# Shaping a minibinder against a BIG2 domain-containing protein

The target, a BIG2 domain-containing protein or possibly one domain of it: MRYQRYERHDLMEKSLQVEPISITLDPATIDTTTSEVKTVTVKINFVPGGTTNKAYSASVDGSSATIKDNGDGTITVTTTESSGTSNLTVTSKAKDSVTGTCVINVT

The starting design, a helical minibinder of 88 residues: MSEVERYMTEIVQILRELSLDELRELAEESKDATAEQITEMMVRAAGDPEKQARLARALKKLGYTPNELRNMISAEATAREKREAAAQ

Co-folded model of the target and the binder:
């Protein structure tokens, strides 16, 4: 079977699918005290910048932070009055070994 | 500070004004509730009409999922429990 010009265009579109190699979160660290409500919007950066499959999951551990997924490639973090460390982890759904972390420290 | 950050800060500040008992009650009631139902419970708990209006506006604007609301309430309750235990 030979692809016609129209079918070759479709194959080129599929070959432009780019999986992420790494994820970085900006900022990568948030620091505050138990007495201050600190709210920071974290940007999700997929590497390489041309990544097309940007599906992800996000979670936060510990009791020092909560998150809101804004649906636009950003996650807003709000700190609690519980001292300690929480880690925001963003994981690619395309490749679940690819993660990025933001560390939240409340003292 | 972005608009999202302002609204989220306002929500958390209002939640911190609730008693531990009120936070625990919200956490329990939220378990099988829709986002709209949880929003109504939170607004009712705020008590003061001005706080109720601000909270309702902020929650509507941000469009939380039910899980996001439950996680926020539970985290504030847990944080308060830890703080009160340490201060005994």
């Amino acid at each position: 079977m030979r692809y016609q010009r129209y079918e070759r265009h479709d194959l080129m579109e599929k070959s432009l699918q780019v999986e992420p190699i790494s994820i970085t979160l900006d900022p990568a660290t948030i620091d505050t005290t138990t007495s201050e409500v600190k709210t920071v919007t974290v940007k999700i950066n997929f590497v390489p910048g041309g990544t097309t499959n940007k599906a992800y999951s996000a979670s936060v551990d510990g009791s020092s932070a909560t998150i809101k997924d804004n649906g636009d490639g950003t996650i807003t973090v709000t700190t609690t009055e519980s001292s300690g460390t929480s880690n925001l982890t963003v994981t690619s759904k395309a490749k679940d070994s690819v993660t990025g972390t933001c560390v939240i420290n409340v003292t | 500070m972005s608009e999202v950050e302002r609204y989220m800060t306002e929500i958390v500040q209002i939640l911190r004004e609730l008693s531990l008992d009120e936070l625990r009650e919200l956490a329990e009631e939220s378990k099988d509730a829709t986002a709209e139902q949880i929003t109504e419970m939170m607004v009712r708990a705020a008590g003061d009409p001005e706080k109720q209006a601000r909270l309702a506006r902020a929650l509507k604007k941000l469009g939380y999922t039910p899980n996001e609301l439950r996680n926020m309430i539970s985290a504030e309750a847990t944080a308060r429990e830890k703080r009160e235990a340490a201060a005994q």

The site lies on target strands carrying Thr39 to Thr41, Ala65 to Asp69 and Thr76 to Thr79, and on loops carrying Val37, Ser63 and Thr80 to Ser83. It is rich in threonine and serine, with charges at Lys68 and Glu81. The binder meets it with helix 1, helix 5 and a loop tyrosine, Tyr64.

Every structure and binding effect described here is a computational prediction, not a measurement. Each variant is made from the working design, the best so far, and compared with it. All mutations are in the binder.

## Around the target's Glu81 loop

R16L, on helix 1, is predicted to bind far more weakly. The original arginine lies against the target's Val37, Thr80 and Glu81 and hydrogen bonds to the backbone of Thr79 and Thr80. With leucine, no reliable pose emerges. Leucine has neither hydrogen bond donors in its side chain nor a charge to complement Glu81, which probably explains the loss. Arg16 stays.

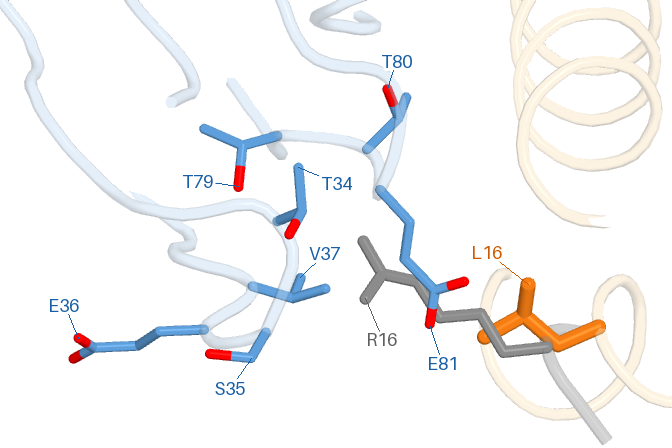
R16L near the target's Val37, Thr79, Thr80 and Glu81, with the old side chain in gray, the new one in orange and target residues in blue. Dashes in these pictures mark polar contacts in a single prediction; only those that persist from model to model count as bonds in the text.

Q13R on helix 1, together with A79L on helix 5, is computed to be favorable. Gln13 only grazes the target's Val37, and the arginine replacing it finds no lasting partner. Leu79 rests on the target's Glu81 and Ser82, as alanine did.

The clearer changes lie elsewhere, because the binder shifts. Its Arg16 forms a salt bridge with Glu81, and its Met72 and Thr78 settle on the target's Thr66 and Ser63, respectively. Meanwhile, binder Glu5 loses its hydrogen bonds to Thr41, and Met8 leaves Thr39. The gain may come from this repositioning, but neither mutation can be credited alone. Both enter the working design.

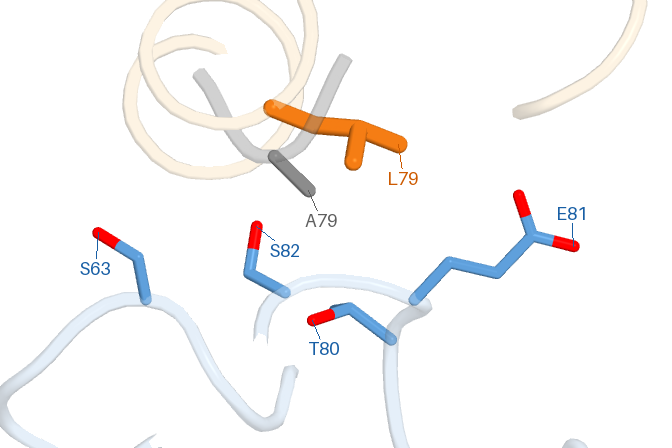
A79L beside the target's Ser63, Thr80, Glu81 and Ser82.

With E76L, on helix 5, predicted binding is much weaker. Glu76 sat near the like charge of the target's Glu81 in the starting design, so removing it might seem helpful. In the working design, however, it has no stable target contact, and the leucine variant cannot be placed with confidence. The contacts do not explain this result, and the mutation is dropped.

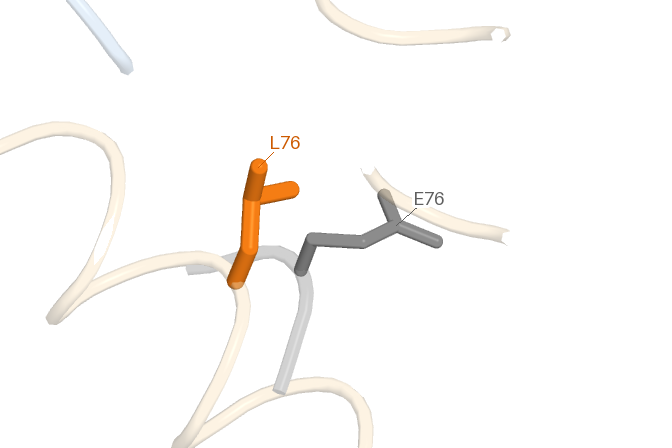
E76L, with no target residue near enough to be drawn.

## The strands around the target's Thr66 and Thr76

Combining M8E on helix 1 with N71L on helix 5 is computed to be strongly unfavorable. Binder Met8 rests on the target's Thr76, and Asn71 on Val60 and Thr66. The variant has no dependable pose. Burying glutamate's charge in place of a greasy methionine could be costly, as could the altered shape at position 71, but the two effects cannot be separated. Neither mutation is kept.

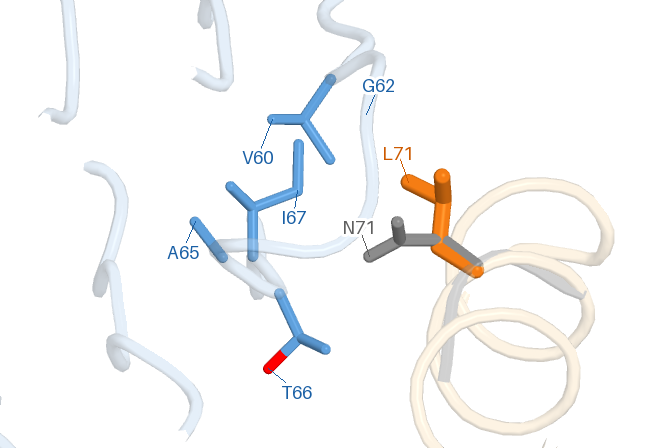
N71L near the target's Val60, Gly62, Ala65 and Thr66, with the variant overlaid on the earlier design's pose.

N71Q alone is predicted to bind much more weakly. Glutamine, longer by one methylene, still touches the target's Val60 and Thr66 and even adds hydrogen bonds to the backbone of Gly62 and Ala65. These contacts do not account for the decline, and they show that extra hydrogen bonds in a model need not mean a better design. Asn71 remains.

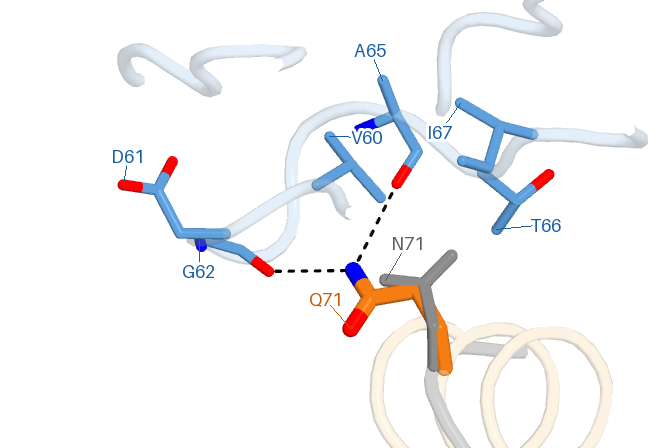
N71Q among the target's Val60, Gly62, Ala65 and Thr66.

## Opposite the target's Glu81

The R16W variant is computed to be highly unfavorable. Binder Arg16 now forms a salt bridge with the target's Glu81, whereas tryptophan leaves the binding mode unresolved. Its ring is bulky and uncharged. Taken with the leucine result, this suggests that hydrophobic surface cannot substitute for a positive charge here. The working design is unchanged.

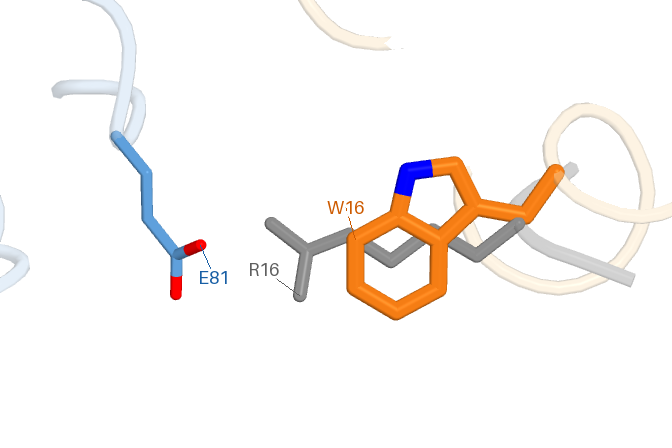
R16W and the target's Glu81.

## Helix 5 by the target's Ser63, and neighboring polar contacts

E5Q on helix 1, paired with A75I on helix 5, is predicted to bind far more weakly. Binder Glu5 lies on the target's Thr39, while Ala75 just brushes Ser63, Thr66, Thr80 and Ser82. No convincing complex is found for the variant. Glutamine keeps glutamate's shape but removes its charge, and branched isoleucine may crowd the polar surface facing position 75. Either could be responsible, and both are discarded.

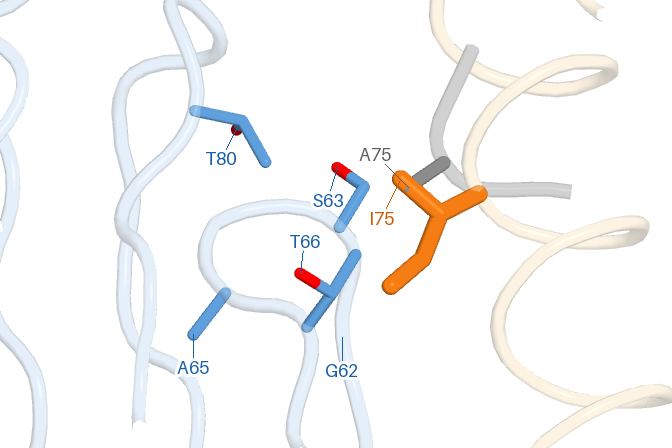
A75I near the target's Ser63, Ala65, Thr66 and Thr80.

For A75P with K82Q, both on helix 5, the computed effect is severely unfavorable. Binder Lys82 hydrogen bonds to the backbone of the target's Ser83, and the shorter, neutral glutamine may not reach it. Proline lacks the backbone NH that a helix relies on and could distort the segment where Ala75 skims the target. With the pose now uncertain, both explanations are tentative. The pair is set aside.

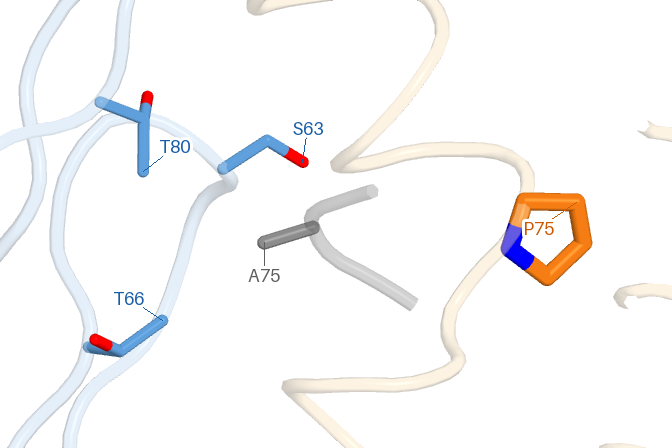
A75P beside the target's Ser63, Thr66 and Thr80, with the variant placed on the earlier design's pose.

A variant carrying A75L and R83L, again on helix 5, is predicted to bind much more weakly. It replaces the lightly touching Ala75 with a larger side chain and removes the charge behind binder Arg83's salt bridge to the target's Glu81. It yields no trustworthy pose. Crowding, lost charge or both may be at fault, and neither leucine is retained.

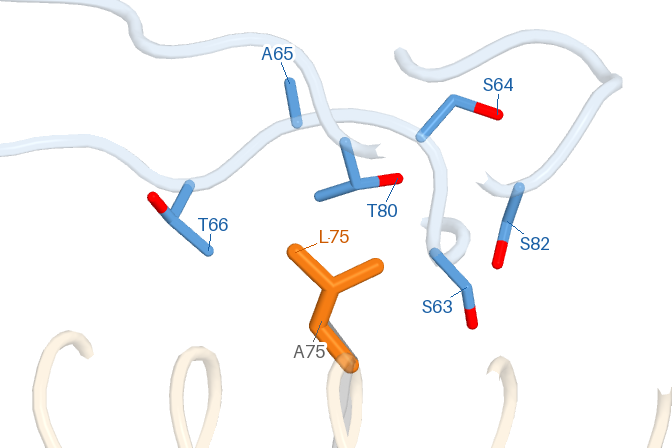
A75L near the target's Ser63, Thr66, Thr80 and Ser82, superimposed on the earlier design's pose.

## Around the target's Lys68 and Thr66

Y64H in the loop and E68M on helix 5 are together computed to be very unfavorable. Binder Tyr64 lies against the target's Lys68. Binder Glu68 touches Ile67 and Lys68, forms a salt bridge with that lysine and hydrogen bonds to the backbone of Asp69. Methionine cannot replace the carboxylate, and histidine offers a smaller ring, so the variant's ill-defined pose plausibly reflects a weakened hold on this strand. Both original residues stay.

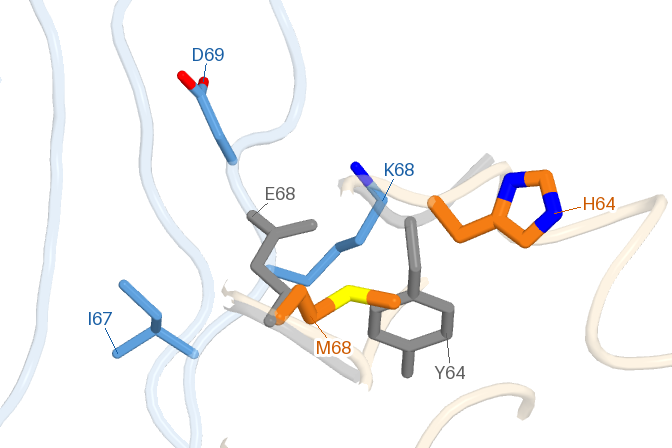
E68M and Y64H by the target's Ile67, Lys68 and Asp69, with the variant laid over the earlier design's pose.

On its own, A75Q is predicted to bind far more weakly. Alanine's faint contacts with the target's Ser63, Thr66, Thr80 and Ser82 give way to no credible pose, although glutamine is polar like those residues. This variant isolates position 75 and suggests that the limit is space, a reading that also fits isoleucine, proline and leucine. Ala75 is kept.

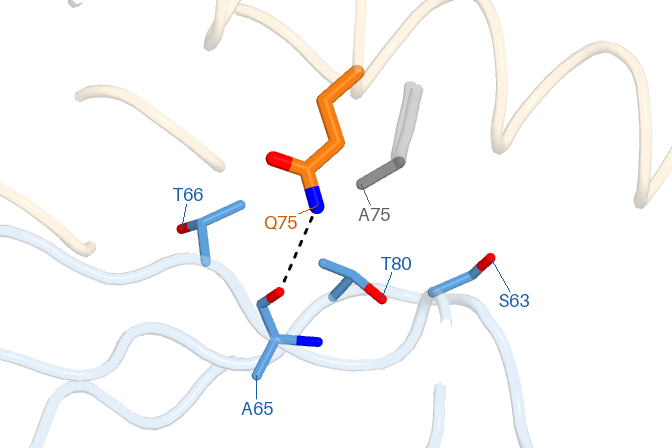
A75Q facing the target's Ser63, Ala65, Thr66 and Thr80.

## The target's Thr80 to Ser82 and the outer contacts

R16K is predicted to bind more tightly. Lysine preserves the salt bridge with the target's Glu81, while binder Arg83 loses its own bridge to that residue. Keeping the charge probably explains why lysine succeeds where leucine and tryptophan do not, although the contacts do not show why it beats arginine. Lys16 joins the working design.

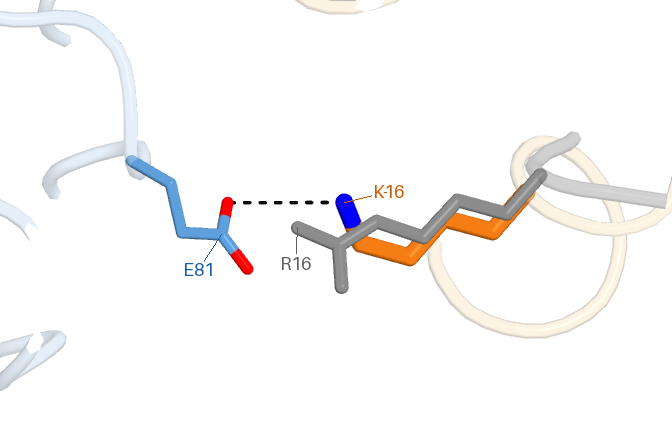
R16K next to the target's Glu81.

Y64F with L79V is computed to be markedly unfavorable. Phenylalanine removes the hydroxyl from the ring that meets the target's Lys68. Valine puts a branch close to the helix backbone where leucine rests on Glu81 and Ser82, and it generally suits helices less well. The variant has no settled pose, and the cause cannot be assigned to either mutation. Neither is carried forward.

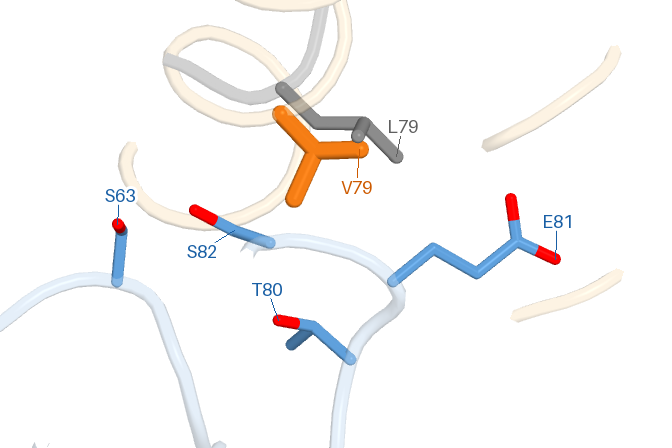
L79V near the target's Ser63, Thr80, Glu81 and Ser82.

When L79A accompanies R80K on helix 5, predicted binding is far weaker. Leu79's packing against the target's Glu81 and Ser82 shrinks to a faint touch on Ser82. Neither arginine nor lysine at binder position 80 holds a lasting contact. Packing lost with nothing to replace it is a possible cause, though R80K could act indirectly. The working design stands.

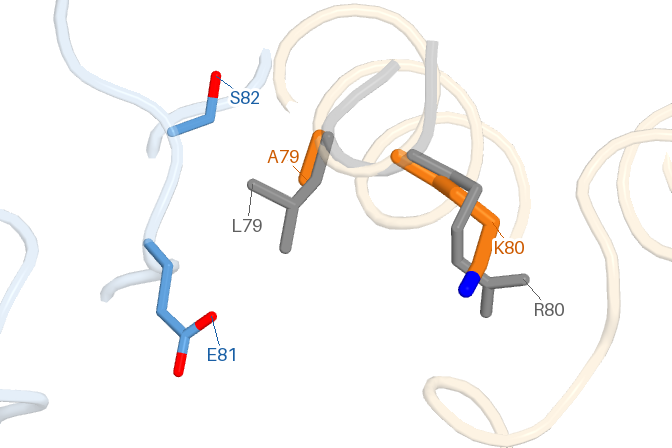
L79A and R80K beside the target's Glu81 and Ser82.

L79A combined with E76L is computed to be favorable. Leu76 reaches the target's Thr80, where glutamate had no stable partner, and Ala79 rests on Ser82 while giving up Glu81. The binder shifts again. Its Val4 returns to Thr76, and its Glu5 regains hydrogen bonds to Thr41 and that residue's backbone. In exchange, binder Leu62 loses a backbone hydrogen bond to Lys68, and Glu68 leaves Ile67.

Each mutation has already appeared in a variant predicted to bind much more weakly. Positions 76 and 79 are about a helical turn apart, so the smaller alanine may let Leu76 approach the target. Lys16 is also new since E76L was tried alone and may contribute. This variant becomes the working design.

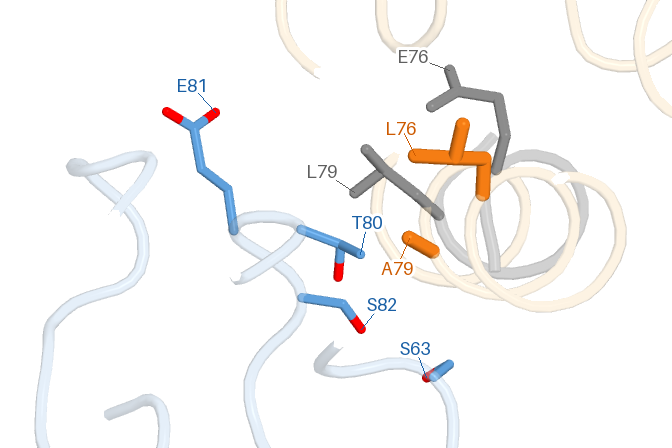
L79A and E76L with the target's Ser63, Thr80, Glu81 and Ser82.

Introducing E5T and A79Y gives a variant predicted to bind much more weakly. Binder Glu5 lies on the target's Thr39 and hydrogen bonds to Thr41, while Ala79 sits against Ser82. The variant cannot be positioned reliably. Threonine may be too short to keep those bonds, and tyrosine may be too bulky for this pose, but neither is tested alone. Both are rejected.

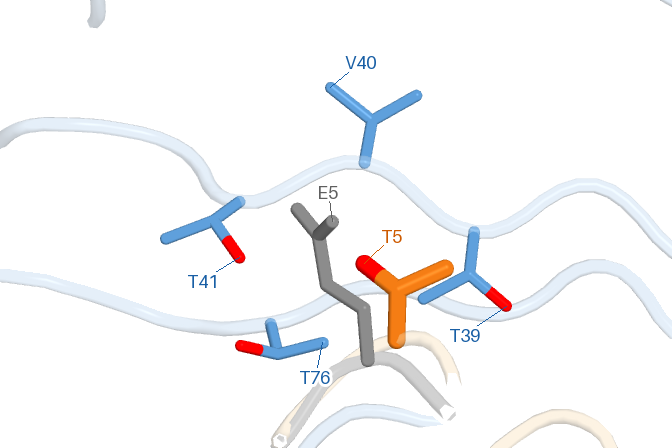
E5T near the target's Thr39, Val40, Thr41 and Thr76, with the variant overlaid on the earlier design's pose.

## The resulting design

The best design overall is: MSEVERYMTEIVRILKELSLDELRELAEESKDATAEQITEMMVRAAGDPEKQARLARALKKLGYTPNELRNMISALATAREKREAAAQ

It carries Q13R, R16K and E76L, with position 79 back at alanine. It is predicted to bind far more tightly than the starting design, and its interface is modelled with confidence.

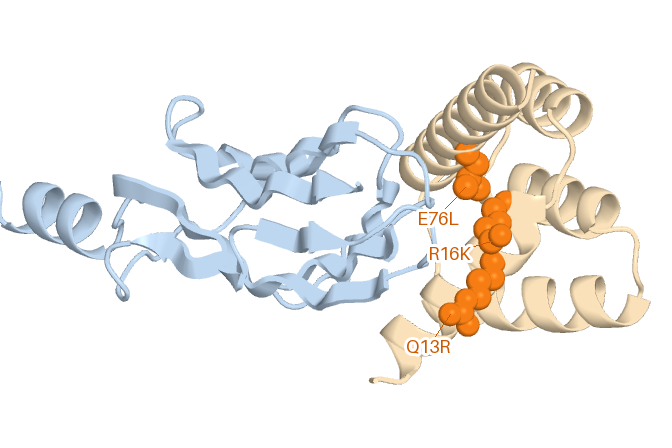
The whole final complex, with the target in pale blue, the binder in pale orange and side chains that differ from the start as orange spheres.

## What this target wants from a binder

On helix 1, the predictions favor a flexible positive side chain at position 16, preferably lysine, to pair with the target's Glu81. Nonpolar Val4, Met8 and Val12 cover the threonine-rich strands, with Met8 spanning Thr66 to Lys68 and Thr76 to Thr78. Binder Glu5 and Thr9 hydrogen bond to Thr41 and Thr39, respectively, and Arg13 lies on Val37.

The target's Lys68 is met by aromatic Tyr64 and acidic Glu68, although these were only changed in pairs. Along helix 5, the predictions favor asparagine at 71, a small alanine at 75, and leucine at 76 in the company of Ala79 and Lys16. Binder Met72 covers Thr66, while Thr78 and Lys82 engage Ser63.

The computed results argue against hydrophobic replacements at 16, larger side chains or proline at 75, and glutamine at 71. They also favor judging positions 76 and 79 together, since the same mutation can fare very differently when its neighbors change.